Mutating a minibinder against a GNAT family acetyltransferase

The target is a GNAT family acetyltransferase from Eubacteriales.

Target sequence: MENNFNVEYVRVSRKNPELCAEFLNLGYEYMKEVASDWSTEMHNKFLNSILNHQTEDERWLIGLKINDSMVGFSHFKIDRSERIGWGYIMEFYIMPDFRRKGLGRKLYSLIREEFATYEIKDIWLTANKVNGEPFWFSLGFLDSGETEHEMKILTISI

Starting binder: SGRQERFADQQGRLNERLRRAVASGAPAEEVRLLIDVAEDLFSYLESVLPEASQAYTRRVIADAKAGLQ

All structures here, and all verdicts on whether a mutation helps or harms binding, are computed rather than measured.

Step 1. The binder takes three mutations: arginine 3 to glutamine, aspartate 40 to valine and tyrosine 44 to arginine. Arg3 forms a salt bridge with target Glu91, Asp40 pairs with target Arg59 and Lys77, and Tyr44 lies against target Phe46, Ile50, His75 and Met90. Swap these in and the predicted binding ends up far weaker. No reliable bound structure emerges. Losing charge pairs while putting a charge into a largely nonpolar site could explain this, but the effects cannot be separated.

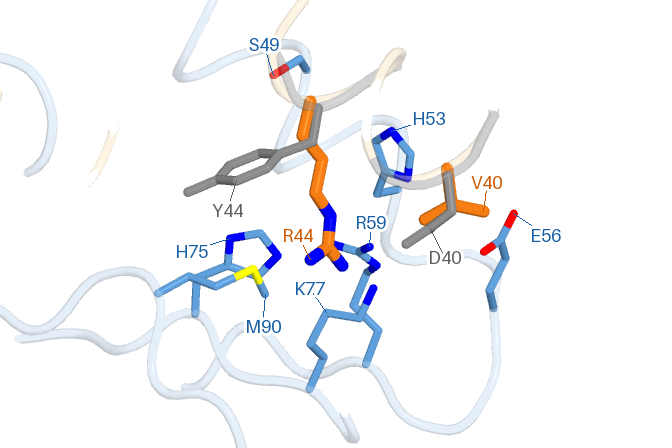
Tyrosine 44 to arginine and aspartate 40 to valine, overlaid on the earlier pose near target His53, Arg59 and Lys77, with old side chains gray, new ones orange and target residues blue. Only one of the repeated predictions is pictured each time, with dashes for its possible hydrogen bonds; the description keeps to bonds found in a majority of the models.

Step 2. Binder glutamate 5 goes to aspartate, phenylalanine 7 to tryptophan and arginine 13 to aspartate. On the target, Glu5 touches His149, Phe7 sits against Trp38 and Phe46, and Arg13 pairs with Glu82 and Glu148. One would expect this variant to bind much more weakly than the best design so far. Its placement is uncertain. An acid facing the target's glutamates is a likely problem, and the larger ring may add crowding.

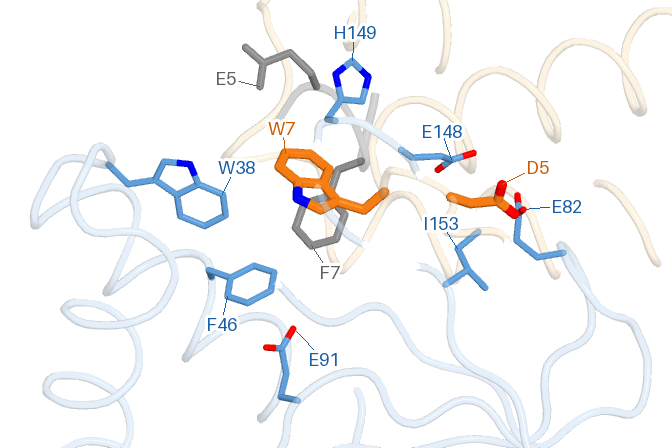
Phenylalanine 7 to tryptophan and glutamate 5 to aspartate, overlaid on the earlier pose near target Trp38, Phe46 and His149.

Step 3. The binder's serine 1 goes to histidine and serine 47 to arginine. Ser1 hydrogen-bonds to target Asp37, and Ser47 rests against target Lys45. By the model's reckoning, the variant is a far weaker binder than the best design so far. It cannot be positioned with confidence. Histidine may disrupt the terminal hydrogen bonding, or arginine may repel the lysine.

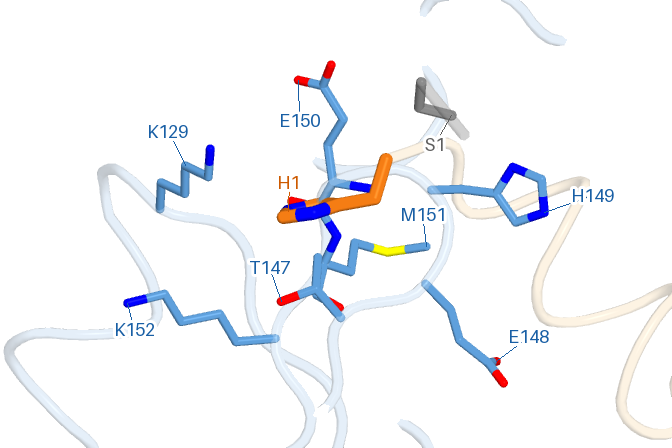
Serine 1 to histidine, overlaid on the earlier pose near target Glu148, His149 and Met151.

Step 4. Binder valine 48, a loop residue nestled against target Trp38, Met42 and Phe46, goes to leucine. The variant is predicted to bind much worse. No dependable pose remains. Both side chains are hydrophobic, so the likely issue is shape, with leucine reaching too far for this patch.

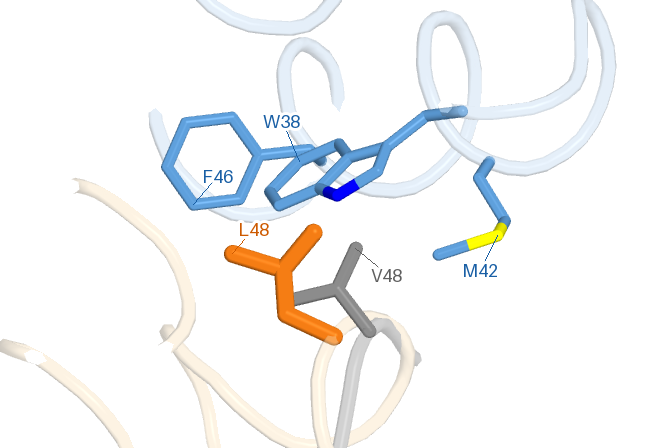
Valine 48 to leucine, overlaid on the earlier pose beside target Trp38, Met42 and Phe46.

Step 5. Binder arginine 13 goes to glutamate and serine 43 to phenylalanine. Arg13 bridges target Glu82 and Glu148, while Ser43 hydrogen-bonds to target His53. Make these swaps and the modelled binder ends up far weaker. The complex is again poorly defined. Charge reversal at position 13 is a suspect, as in step 2, but replacing a small hydroxyl group with a ring could also contribute.

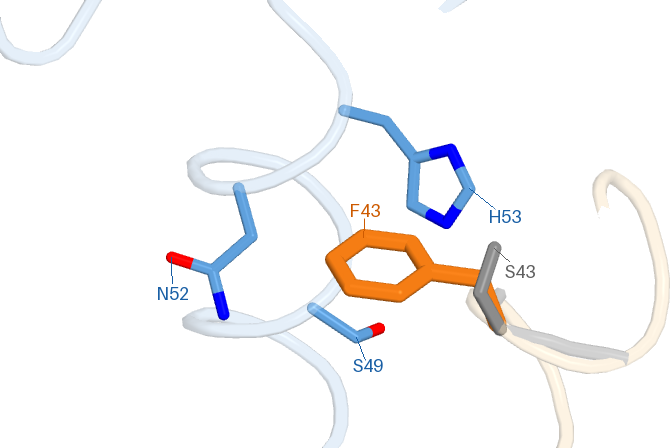
Serine 43 to phenylalanine, overlaid on the earlier pose near target Ser49, Asn52 and His53.

Step 6. At the binder's N-terminus, serine 1 goes to phenylalanine and glycine 2 to histidine. Ser1 bonds to target Asp37, and Gly2 only grazes target His149 and Met151. One would expect far looser binding than with the best design so far. There is no trustworthy pose to inspect, but the mutations plausibly cost a hydrogen bond and some backbone flexibility.

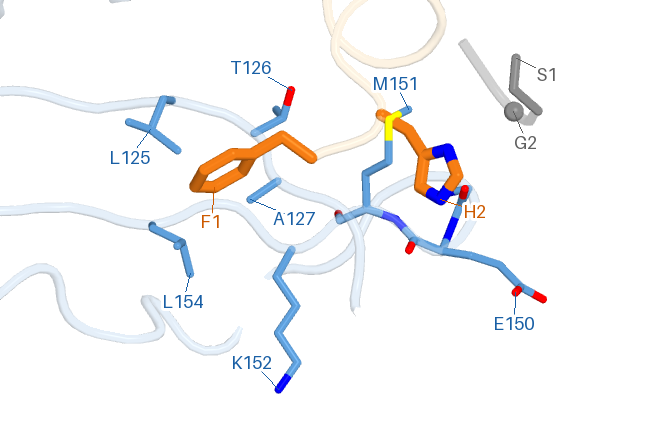
Serine 1 to phenylalanine and glycine 2 to histidine, overlaid on the earlier pose near target His149, Glu150 and Met151.

Step 7. Binder glutamine 10, which leans on target Glu82, goes to arginine. The model rates this a weaker binder than the best design so far. Arg10 gains a salt bridge to target Glu148 and a hydrogen bond to target Tyr88. However, binder Arg6 loses target Tyr88 and Thr126, and binder Arg3 loses target Val34. The longer side chain seems to compete with Arg6 for an already occupied site.

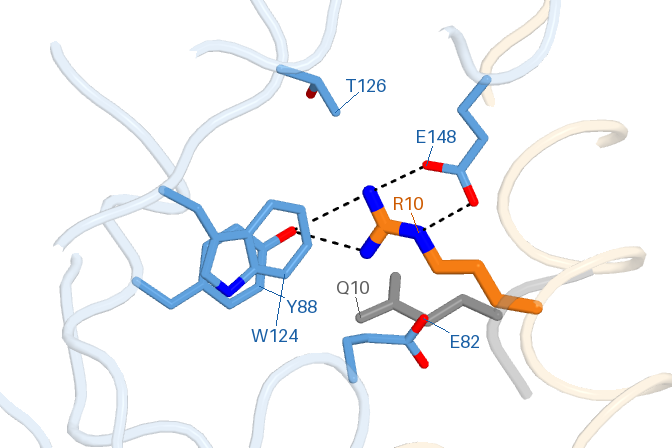
Glutamine 10 to arginine, with target Glu82, Tyr88, Thr126 and Glu148.

Step 8. Binder arginine 3 and aspartate 40 both go to asparagine. Arg3 lies along target Val34, Trp38 and Met151 and pairs with Glu91. Asp40 pairs with target Arg59 and Lys77, though it also sits near the like-charged Glu56. The variant binds far worse in the prediction. It has no convincing pose, which suggests that neutral amides cannot replace at least one of these charges.

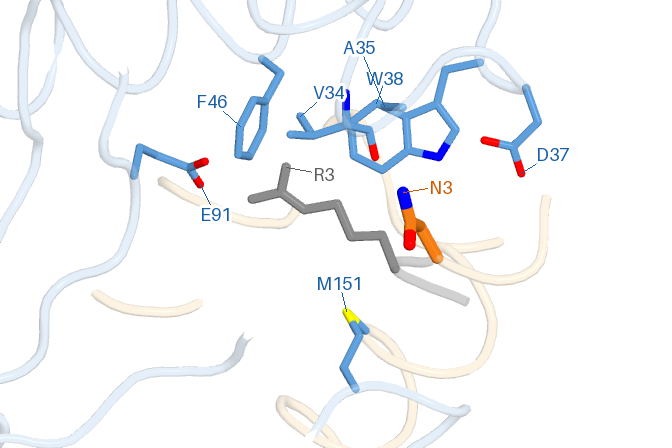
Arginine 3 to asparagine, overlaid on the earlier pose near target Val34, Trp38 and Glu91.

Step 9. Binder tyrosine 44 goes to phenylalanine. Besides its ring contacts, Tyr44 hydrogen-bonds to target Glu91. Swap in phenylalanine and the computed binding ends up much weaker. The binder can no longer be placed reliably. Only the hydroxyl is removed, so in this background its bond to Glu91 may help secure the pose.

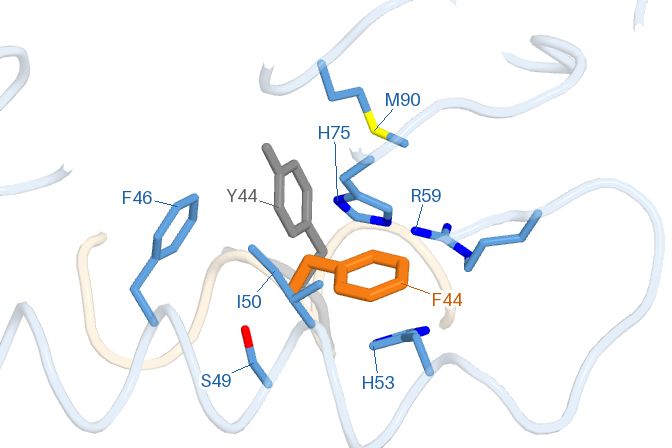
Tyrosine 44 to phenylalanine, overlaid on the earlier pose near target Phe46, Ile50, His75 and Met90.

Step 10. Binder phenylalanine 7 goes to tyrosine, aspartate 9 to serine and valine 37 to isoleucine. On the target, Phe7 contacts Trp38 and Phe46, Asp9 hydrogen-bonds to His149, and Val37 touches Arg80. One would expect this variant to bind more tightly than the best design so far. Tyr7 keeps the aromatic contacts and adds a hydrogen bond to Glu91, Ser9 retains His149, and Ile37 extends to Ser81. Binder Asp36 also gains a salt bridge with target Arg80. These small additions probably refine the fit, though no single mutation can be credited. All three are carried forward.

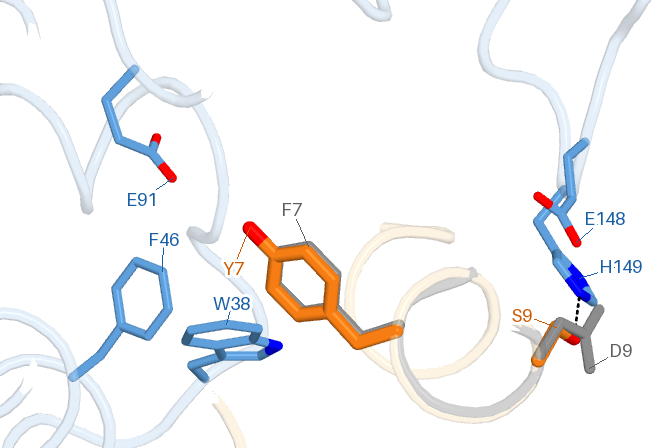
Phenylalanine 7 to tyrosine and aspartate 9 to serine, with target Trp38, Phe46, Glu91 and His149.

Step 11. Binder leucine 41, which has no consistent contact with the target, goes to glutamine. By the model's reckoning, the variant is a stronger binder than the best design so far, and it is kept. Gln41 merely brushes target Ser81. Binder Glu5 and Gln10 gain hydrogen bonds to target His149 and Tyr88, respectively, while some contacts lapse, including the bond from binder Tyr44 to target Glu91. These shifts do not clearly explain the gain. A polar residue may simply suit this spot better.

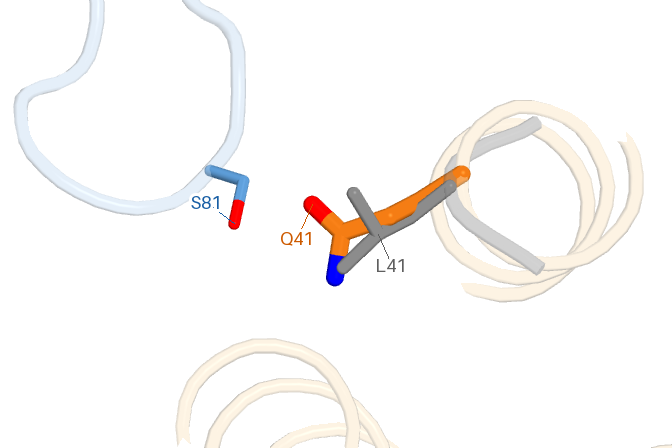
Leucine 41 to glutamine, with target Ser81.

Step 12. Binder arginine 17, which hydrogen-bonds to the backbone of target Ser81, goes to tyrosine. The variant is predicted to bind far worse. Tyr17 makes no lasting contact, and new hydrogen bonds from binder Arg6 and Gln41 do not compensate. Arginine's long, flexible reach to the target loop probably matters.

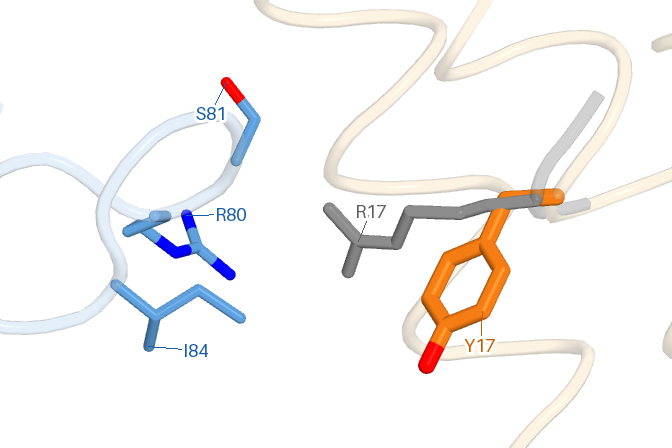
Arginine 17 to tyrosine, with target Arg80, Ser81 and Ile84.

Step 13. Binder serine 1 goes to asparagine, serine 43 to glutamine and valine 48 to tryptophan. The serines bond to target Asp37 and His53, respectively, and Val48 fits against target Trp38, Met42 and Phe46. Swap these in and the binder is expected to end up far weaker. No credible pose is found. Tryptophan probably overfills a site where even leucine fared badly, although the other mutations may share the blame.

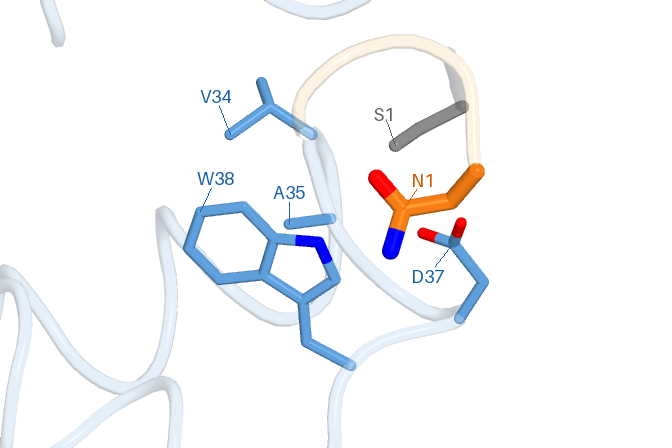
Serine 1 to asparagine, overlaid on the earlier pose near target Val34, Asp37 and Trp38.

Step 14. Binder glutamine 11 goes to methionine and tyrosine 44 to phenylalanine. Gln11 has no regular target partner. Tyr44 now lies against target Phe46, His53, His75 and Met90, with a backbone hydrogen bond to Ser49. One would expect tighter binding than with the best design so far, and both mutations are carried forward. Met11 also stays clear of the target. Phe44 gives up Met90 but adds packing with Ser49 and Ile50 and a backbone bond to His53. Unlike in step 9, the hydroxyl has already lost its link to Glu91, which may make it dispensable. An indirect contribution from Met11 remains possible.

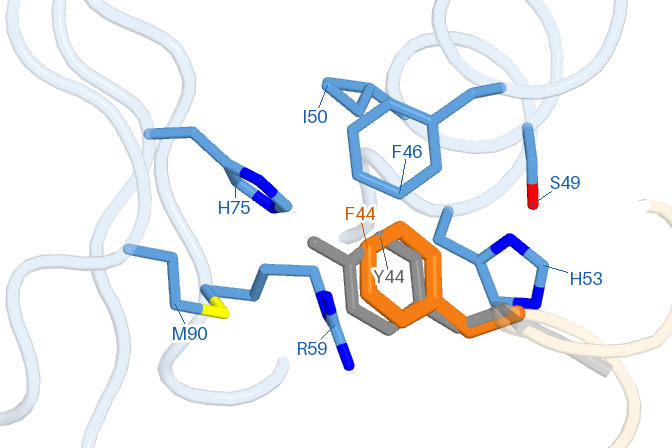
Tyrosine 44 to phenylalanine, with target Phe46, Ser49, Ile50, His53 and His75.

Step 15. Binder arginine 13, still paired with target Glu82 and Glu148, goes to asparagine. The model judges this a much weaker binder than the best design so far. Asn13 hardly reaches Glu82, and the binder's Ser9 and Asp36 lose their bonds to target His149 and Arg80. New bonds to target Tyr88 do not make up for this. Together with steps 2 and 5, this single mutation points to a need for a long, positive side chain here.

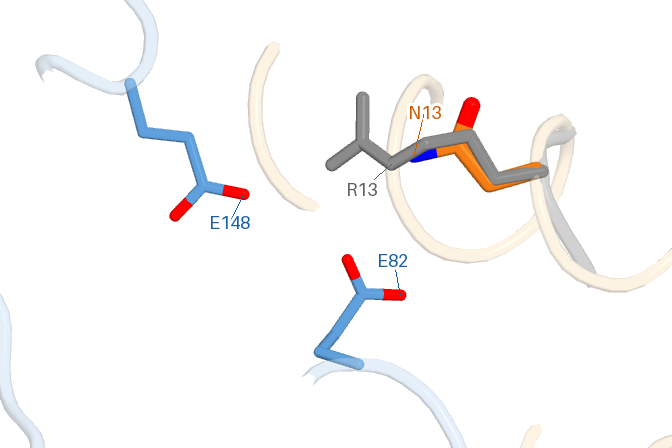
Arginine 13 to asparagine, with target Glu82 and Glu148.

Step 16. Binder arginine 3 goes to valine and glutamine 10 to histidine. Arg3 touches target Trp38 and pairs with Glu91, while Gln10 rests on target Glu82. The variant binds worse in the model. Val3 contacts Val34 and Trp38 but cannot form the salt bridge, and His10 adds contact with Tyr88 and a hydrogen bond to Glu148. Binder Ser1 loses a bond to target Asp37, and binder Tyr7 trades target Trp38 for Met90. The lost charge pair and the shifted contacts along the first helix may outweigh the gains.

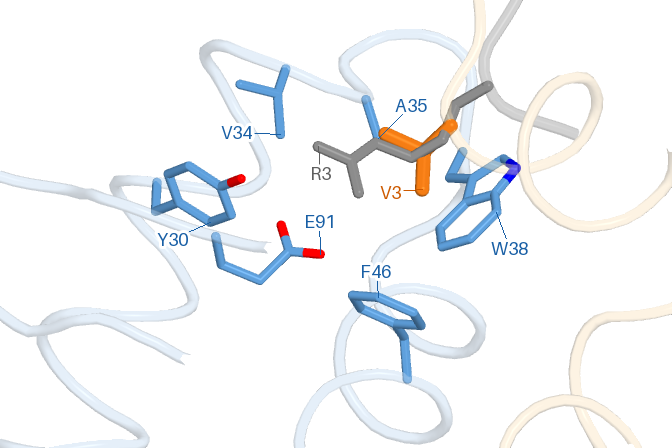
Arginine 3 to valine, with target Val34, Trp38 and Glu91.

Step 17. Binder serine 1 goes to tryptophan, arginine 6 to histidine and phenylalanine 44 to leucine. On the target, Ser1 bonds to Asp37, Arg6 lies along Thr126 and Glu148, and Phe44 contacts Phe46, Ser49, Ile50, His53 and His75. With these swaps, the predicted binding ends up far weaker. Trp1 only skims the surface, His6 bonds to Glu148 and touches Met151 but leaves Thr126, and Leu44 loses Phe46 and the backbone bond to His53. The losses at several sites probably add up.

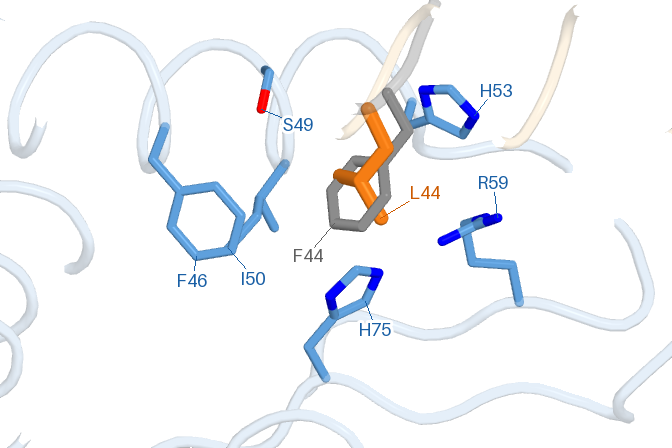
Phenylalanine 44 to leucine, with target Phe46, Ile50, His53 and His75.

Step 18. Binder aspartate 40 goes to glutamate, phenylalanine 44 to leucine and serine 47 to glutamate. Asp40 pairs with target Arg59, Phe44 occupies the site between target Phe46 and His75, and Ser47 touches target Lys45. One would expect weaker binding than with the best design so far. Glu40 keeps Arg59 and adds a salt bridge to Arg80 but approaches the target's negative Glu56. Glu47 pairs with Lys45, while Leu44 loses Phe46 and His75. Repulsion and the missing ring plausibly offset the new salt bridges.

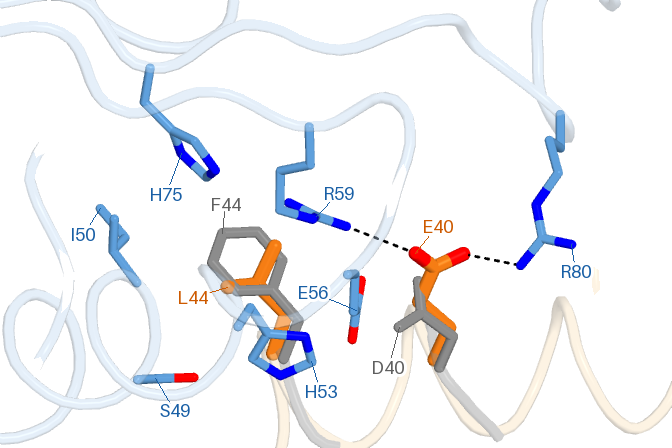
Phenylalanine 44 to leucine and aspartate 40 to glutamate, with target His53, Glu56, Arg59, His75 and Arg80.

The best design overall comes from step 14 and is predicted to bind far better than the start, with a confidently modelled interface. It carries Tyr7, Ser9, Met11, Ile37, Gln41 and Phe44.

Final binder: SGRQERYASQMGRLNERLRRAVASGAPAEEVRLLIDIAEDQFSFLESVLPEASQAYTRRVIADAKAGLQ

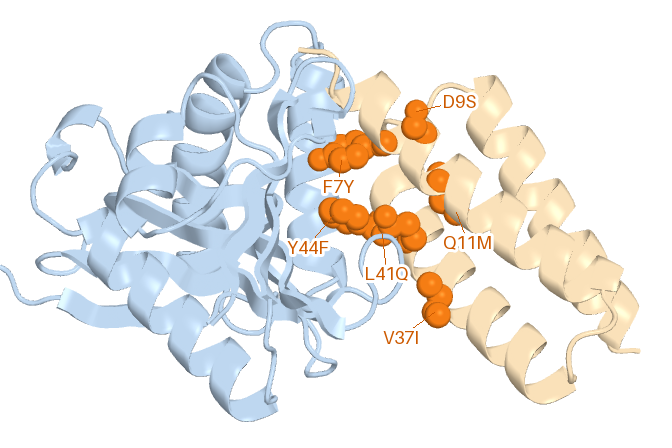
The final complex, with the target pale blue, the binder pale orange and the side chains that differ from the start as orange spheres.

The predictions favor a binder that covers the target's hydrophobic surface with closely fitting side chains. Binder Tyr7 and Val48 meet target Trp38 and Phe46, and position 48 appears to tolerate nothing larger than valine. Position 44 does best with an aromatic ring against target Phe46, Ile50, His53 and His75, although dropping its hydroxyl is favored only in the later background.

Around this core, the predictions favor complementary charges and hydrogen bonds. The clearest cases are binder Arg13, facing target Glu82 and Glu148, and binder Arg17, reaching the backbone of target Ser81. Position 41 prefers glutamine to leucine, and in the final model it hydrogen-bonds to target Lys77. Combined mutations give weaker support for keeping binder Arg3 near target Glu91, binder Asp40 near target Arg59, and the binder's small serines at 1 and 43 beside target Asp37 and His53.

The predictions disfavor neutral or acidic replacements at binder position 13, bulk at the N-terminus or position 48, leucine at 44, and an arginine at 10 that intrudes on Arg6. A new salt bridge is not expected to help if it comes at the cost of the surrounding fit.